Target, the FMN-dependent NADPH-azoreductase from Serratia: MNVAIVTGSHRKQSNSRNVANYIARQLQQKDHFVDTLELAEINLPLWDEDMETNEQKWSVLKTCHERLSKAEALIIVTPEWNGMAPPMLKNFLLLCEAEYVGHKPALLVSVSSGMGGAYPIHELRSSGYKNNHICYLPDHIIVRYANDTLSSPLPADDHEQLLRARIDYQLNLLLQYGAALSQVRASGAIDFEQFRYGM
Starting binder, an 88-residue minibinder: GSESFEKFIEELGKNEPELLKEYKDFYPFEDDPWSMAAFFAARAHVTDPDSEKHKKYFRVLAKLYEEFKDELSDRQKEMLLEVIERYR

Modelled complex:
């Protein structure tokens, strides 16, 4: 299965990148392909009214959409900064189109250097799906104390061992949702010609 | 084996040091031919087939497959061959 991981951190060396790479390696060990879209490296323009008239500025978005279209499942990795998801991740979701991401499952993963991480999950579940038709999974992952977590081949303690087991469980579910929602997309039930936009 | 794979890594580092850096940033731990082949297969799959970067990813993938296919499971071979046949 092809899985896309989107990381919303704008730092070159970040806990979000470490968590995304850990997840990517677990999926490869399950014999799946992973494309990691680092928004800090892609550097998407802010949403603007010139998207259809400024072809050069927006060419990077076309490449991003082509990469997403190949994925059968999504993983969105976000830090918590000041209780929020990062602006570039919100901009990415604003730029997503249903042709590329619609009716695909998404696992939310938040990353906190401390005890936080819940606020971005709530924020992203409340928005960022209406017109792109992403299907967020019922559960999510929160990686706390991220400076000291998922940084070695083996878990550092019992808390990390449990976290790794939760990640493995959610990845197995994501893959099942990916297979199931591929059947939804193939069913002929989706009508973007008449019902492109949500309510 | 691991000696053959270490030699492959050394040659990759001489010929394509940026590609090896990309891989080691992704997989900084002990790895195997499947891990590296899956990484480059994914990179080839998501890059423009006409780009120089895609062509480099594909060449490394093709070499890995030919040298190490006997170390791969039937499922791993099937997955890599799908990518190889798509972009050959």
């Amino acid at each position: 299965m092809n899985v896309a991981i989107v990381t919303g951190s704008h730092r070159k060396q970040s806990n979000s990148r470490n968590v995304a790479n850990y997840i990517a390696r677990q999926l490869q060990q399950k014999d799946h392909f992973v494309d990691t879209l680092e928004l800090a490296e892609i550097n998407l323009p802010l949403w603007d009214e010139d998207m259809e008239t400024n072809e050069q500025k927006w060419s990077v978005l076309k490449t991003c959409h082509e990469r997403l279209s190949k994925a059968e499942a999504l993983i969105i990795v976000t830090p918590e900064w000041n209780g929020m998801a990062p602006p570039m991740l919100k901009n990415f979701l604003l730029l997503c189109e249903a042709e590329y991401v619609g009716h695909k499952p998404a696992l939310l993963v938040s990353v906190s250097s401390g005890m936080g991480g819940a606020y971005p999950i709530h924020e992203l579940r409340s928005s960022g799906y209406k017109n792109n038709h992403i299907c967020y999974l019922p559960d999510h992952i929160i990686v706390r104390y991220a400076n000291d977590t998922l940084s070695s081949p083996l878990p550092a303690d019992d808390h990390e061992q449990l976290l790794r087991a939760r990640i493995d469980y959610q990845l197995n579910l994501l893959l099942q949702y990916g297979a199931a929602l591929s059947q939804v997309r193939a069913s002929g039930a989706i009508d973007f010609e008449q019902f492109r936009y949500g309510m | 084996g691991s000696e053959s794979f270490e030699k492959f890594i050394e040659e990759l580092g001489k010929n394509e040091p940026e590609l090896l850096k990309e891989y080691k940033d992704f997989y900084p731990f002990e790895d195997d031919p499947w891990s590296m082949a899956a990484f480059f297969a994914a990179r080839a799959h998501v890059t423009d087939p006409d780009s120089e970067k895609h062509k480099k990813y594909f060449r490394v993938l093709a070499k890995l497959y030919e040298e190490f296919k006997d170390e791969l499971s039937d499922r791993q071979k099937e997955m890599l061959l799908e990518v190889i046949e798509r972009y050959r």

The site is a patch of the target where exposed strand residues (Asn2, Phe33, Val34, Asp35, Thr36) lie beside helices carrying Arg17, Asn21, Ala24, Arg25, Gln28 and Arg67. It mixes a greasy center, Phe33 and Val34, with many positive charges and two acids, Asp31 and Asp35. Every structure here, and every effect on binding, is computed by a structure prediction model and its scoring of the interface; nothing is measured.

## Ala42Met

The starting design is the first template. Its predicted complex is too uncertain to say what Ala42, on the binder's helix 3, touches. What happens if this small side chain becomes a long, greasy one?

Predicted affinity is far higher, and the mutant becomes the template. A trustworthy pose now appears, with binder Met42 lying against target Asn2, Phe33, Val34 and Asp35. The likely reason is size and greasiness: methionine can cover Phe33 and Val34 in a way alanine cannot.

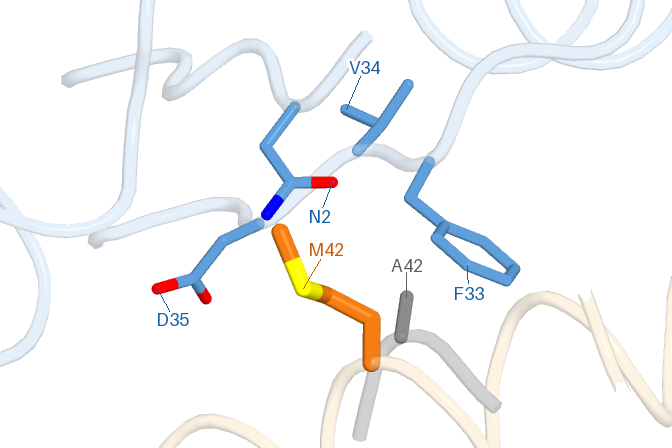
Close-up of Ala42Met, with the old side chain in gray, the new one in orange and target residues Asn2, Phe33, Val34 and Asp35 in blue. Each close-up shows one of several predicted models, with close polar atoms joined by dashes; the discussion ignores those that don't recur across predictions.

## Ala44Val

Two residues along the same helix, binder Ala44 has no steady contact with the target. Does a slightly larger greasy side chain here change anything?

The mutant scores level with the template, which stays as it was. Val44 has no steady contact either, and that probably explains the flat result: a small change in size matters little where the target is out of reach.

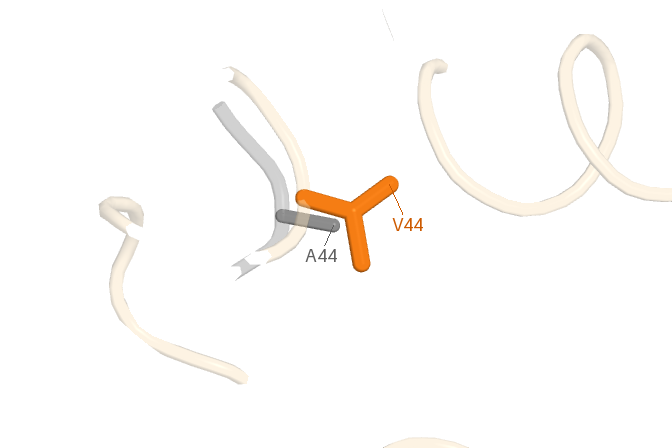
Close-up of Ala44Val; no target residue is close enough to be drawn.

## Arg75Met

Binder Arg75, on helix 5, rests against target Asp31. Methionine is also long, but carries no charge. Can it stand in?

It scores far below the template, so arginine stays. No reliable pose remains, and so no new contacts can be read. A fair inference is that a positive charge suits the neighborhood of the acidic Asp31, and methionine gives it up.

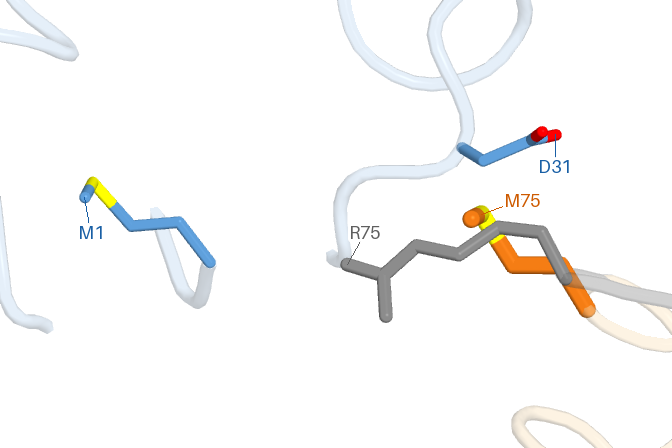
Close-up of Arg75Met, with target residues Met1 and Asp31.

## Met36Val

Binder Met36, on helix 3, has no steady contact with the target. What does a shorter, branched side chain do there?

Computed binding goes up, and Val36 joins Met42 in the template. Val36 itself still touches nothing on the target. The differences lie nearby: binder Glu30 now rests on target Arg25 and forms a salt bridge with it, and binder Trp34 lies against Phe33, while binder Phe29 lets go of Arg25. The effect seems to be indirect, but the contacts do not show how it arises.

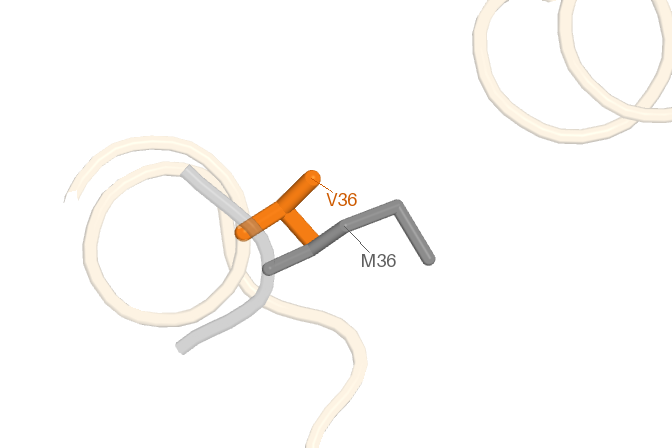
Close-up of Met36Val; no target residue is close enough to be drawn.

## Tyr87Thr

Near the binder's C-terminus, Tyr87 on helix 5 only grazes target Lys70. Can threonine, which keeps a hydroxyl but loses the ring, replace it?

Predicted affinity is far lower, and the template is unchanged. The confident pose is gone. So slight a contact with Lys70 does not explain so large a drop; all that can be said is that a small side chain does not substitute for tyrosine here.

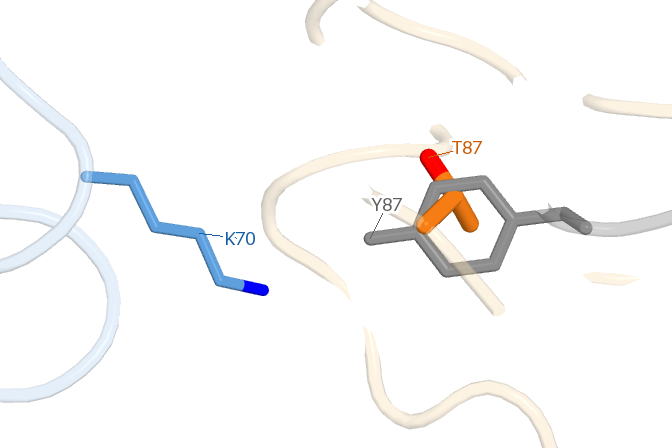
Close-up of Tyr87Thr, the mutant laid onto the earlier design's pose, with target residue Lys70.

## Tyr87Phe

The same Tyr87, with its slight touch on Lys70, can be altered the other way: phenylalanine keeps the ring and drops the hydroxyl. Is the ring enough?

This mutant, too, scores far below the template, which keeps its tyrosine, and again no pose can be trusted. Taken with threonine, the result suggests that neither ring nor hydroxyl suffices alone, though the contacts do not reveal why.

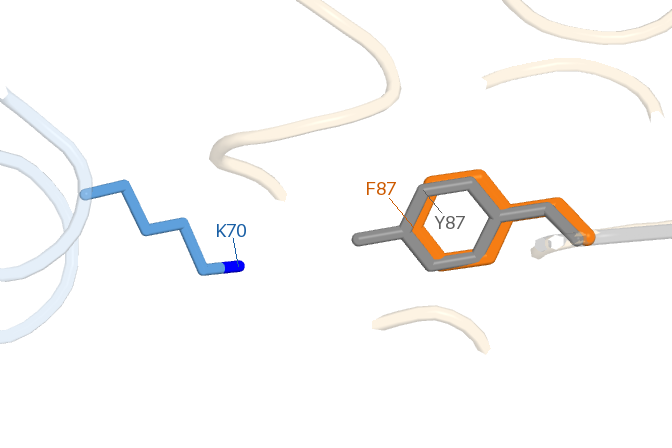
Close-up of Tyr87Phe, the mutant laid onto the earlier design's pose, with target residue Lys70.

## Ala38Ile

Binder Ala38, on helix 3, sits against target Phe33. Would a bulkier greasy side chain make more of that aromatic neighbor?

Computed binding goes down sharply, and alanine is kept. The model no longer settles on a pose. Greasiness suits Phe33, so the likelier problem is bulk, with too little room between helix and target for isoleucine.

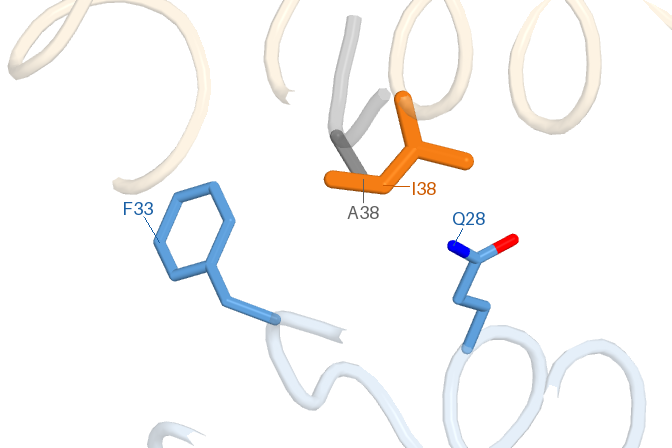
Close-up of Ala38Ile, with target residues Gln28 and Phe33.

## Glu30Met

In a binder loop, Glu30 lies against target Arg25 and pairs with it in a salt bridge. What if methionine keeps the reach but not the charge?

The mutant scores below the template, a plain loss though not a collapse, and Glu30 stays. Met30 still rests on Arg25, but the salt bridge is gone. Losing a negative charge beside a positive one is the probable cause.

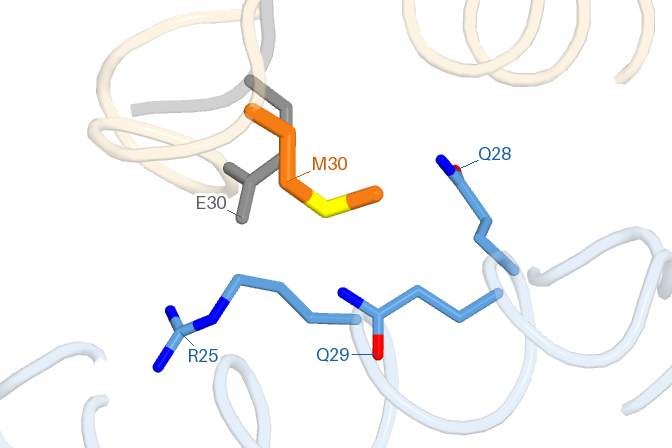
Close-up of Glu30Met, with target residues Arg25, Gln28 and Gln29.

## Phe26Tyr with Arg75Val

Two changes come together. Binder Phe26, on helix 2, lies against target Asn21 and Thr36; binder Arg75 rests on Asp31 and hydrogen-bonds to its backbone. How does the pair of Tyr26 and Val75 fare?

Predicted affinity is far lower, and neither change is kept. Tyr26 now meets target Gln161 and Ala165, outside the original site, and Val75 has no steady contact. Val75, like methionine before it, lacks arginine's charge, which may contribute, but the share of each change cannot be separated.

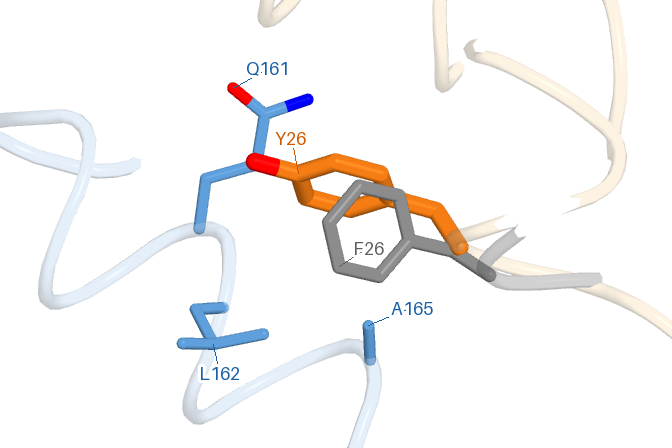
Close-up of Phe26Tyr, the old binder laid onto the new pose, with target residues Gln161, Leu162 and Ala165.

## Glu30Arg with Phe39Leu

Here binder Glu30, in its salt bridge with target Arg25, becomes arginine, while Phe39 on helix 3, which just brushes target Gln28, becomes leucine. What does the combination do?

It scores far below the template, which is left alone. Arg30 still lies against Arg25 and hydrogen-bonds to its backbone, but two positive charges are now close together. Leu39 brushes Gln28 much as before. Charge repulsion is a reasonable suspect, though the paired change leaves it unproven.

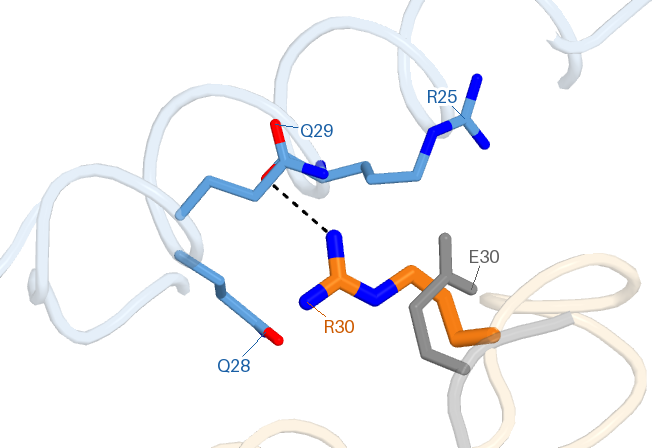
Close-up of Glu30Arg, with target residues Arg25, Gln28 and Gln29.

## Phe26Leu with Ala38Ser

Both positions have been altered before. Binder Phe26 touches target Asn21 and Thr36, and binder Ala38 sits on Phe33. What follows from Leu26 and Ser38 together?

Computed binding goes up, and both changes enter the template. Leu26 keeps Asn21 but loses Thr36; Ser38 stays against Phe33 and adds a hydrogen bond to Gln28. Serine is nearly as small as alanine, so it plausibly fits where isoleucine does not, but the gain belongs to the pair.

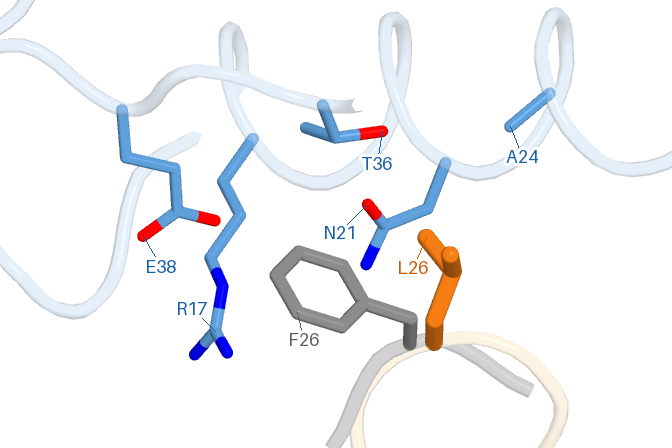
Close-up of Phe26Leu, with target residues Arg17, Asn21, Ala24, Thr36 and Glu38.

## Asp25Leu with Met79Leu

Binder Asp25, on helix 2, makes a hydrogen bond to target Asn21 through its backbone. Binder Met79, on helix 5, covers target Asp31, His32 and Phe33. Can leucine serve at both places?

The pair scores far below the template, so both original residues stay. Leu25 keeps the backbone hydrogen bond, but Leu79 reaches only Asp31, and binder Arg43 comes near the like-charged Arg67. Leucine's shorter side chain may account for the lost cover over Phe33; which change costs more is unknown.

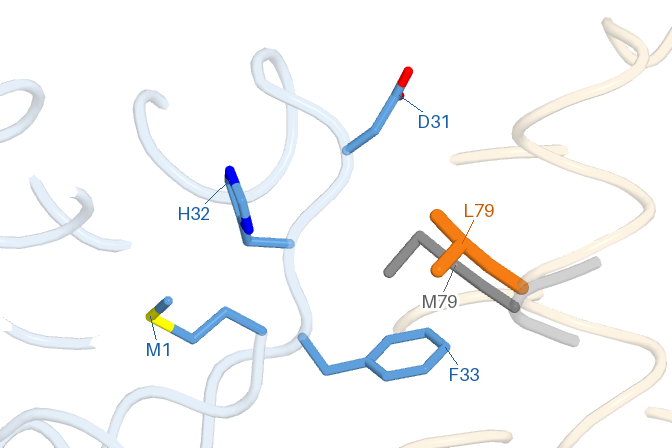
Close-up of Met79Leu, with target residues Met1, Asp31, His32 and Phe33.

## Ser38Lys

The template's Ser38 hydrogen-bonds to target Gln28 and rests on Phe33. Lysine is long and positive, with Asp31 nearby. Is that a good trade?

Predicted affinity is far lower, and serine remains. Yet Lys38 gains a salt bridge with Asp31, a hydrogen bond to the backbone of Gln28, and contact with Phe33. Elsewhere, Glu30 leaves Arg25 for Gln29, and Trp34 loses its hydrogen bond to Gln28's backbone. As with isoleucine, size is the likely fault: the long side chain seems to cost more than its new contacts return.

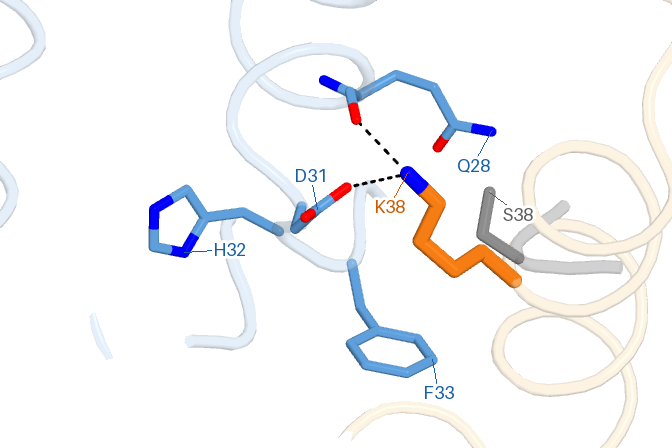
Close-up of Ser38Lys, with target residues Gln28, Asp31, His32 and Phe33.

## Leu26Ile

Binder Leu26 lies against target Asn21. Isoleucine has the same size and greasiness, only branched differently. Can that matter?

The mutant scores above the template and replaces it. Ile26 touches both Asn21 and Thr36, and its backbone hydrogen-bonds to Arg25. Binder Phe29 also reaches Ser152, although Glu30's salt bridge with Arg25 is lost. Since size and polarity are matched, the shape of the side chain is the likeliest source of the gain.

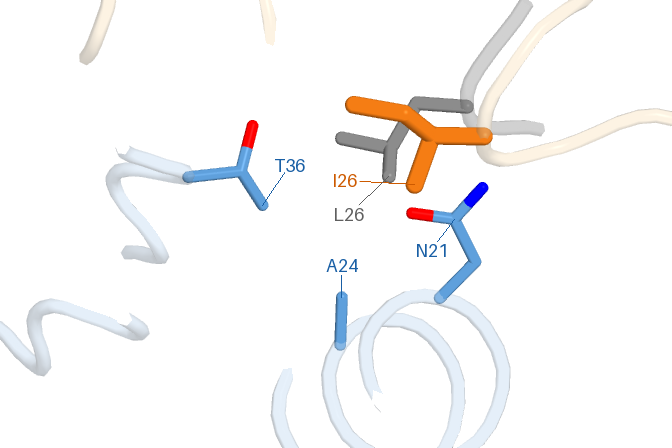
Close-up of Leu26Ile, with target residues Asn21, Ala24 and Thr36.

## Val46Arg

Binder Val46, on helix 3, nestles against target Asp35 and Arg67, one acid and one base. Which neighbor decides the fate of an arginine here?

Computed binding drops far, and valine stays. Arg46 does form a salt bridge with Asp35 and a hydrogen bond to the backbone of Thr36, but it also puts its positive charge near Arg67, and Ile26 loses Thr36. Repulsion from Arg67 probably helps to cancel the gain at Asp35.

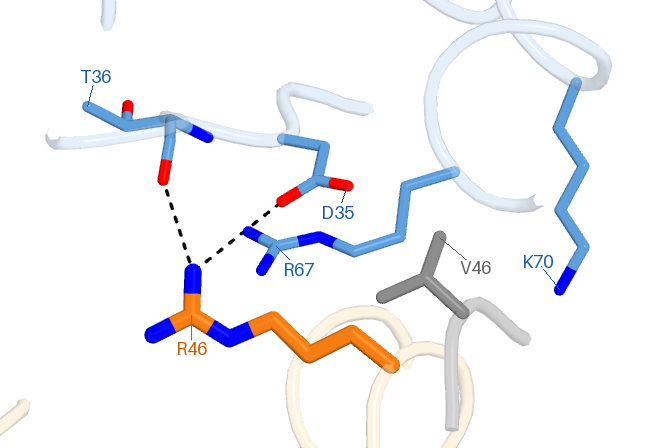
Close-up of Val46Arg, with target residues Asp35, Thr36, Arg67 and Lys70.

## The design that remains

The best design by prediction carries Phe26Ile, Met36Val, Ala38Ser and Ala42Met, and its predicted affinity is far above the start's.

Final binder: GSESFEKFIEELGKNEPELLKEYKDIYPFEDDPWSVASFFAMRAHVTDPDSEKHKKYFRVLAKLYEEFKDELSDRQKEMLLEVIERYR

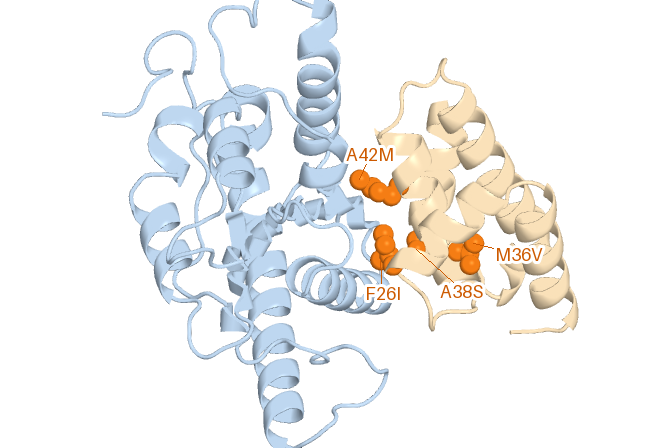
The whole final complex, with the target in pale blue, the binder in pale orange and the side chains that differ from the start as orange spheres.

## What this target wants from a binder

The predictions favor a greasy helix face over target Phe33 and its strand. Met42 is the clearest case, since it was tested alone. Trp34, Ala41, Met79, Leu80 and Val83 also meet Phe33 in the final model; of these only Met79 was varied, and only alongside another change. Position 38 calls for a small residue: alanine and serine are tolerated, while isoleucine and lysine are not.

Beside Asn21 and Thr36, position 26 does best with isoleucine, which outscores leucine directly. Tyrosine did poorly there, but only together with the loss of Arg75.

Charge should answer charge. Arg75 suits Asp31, and Glu30 suits Arg25, although the final model keeps their contact without the salt bridge. Near Arg67, an uncharged valine at position 46 is favored over arginine, even with Asp35 in reach.

Tyr87 is best left alone and Val36 kept, though contacts explain neither. What to avoid is bulk at position 38, added positive charge near Arg25 or Arg67, and the assumption that more contacts mean stronger predicted binding. Whether the final design truly binds remains unknown.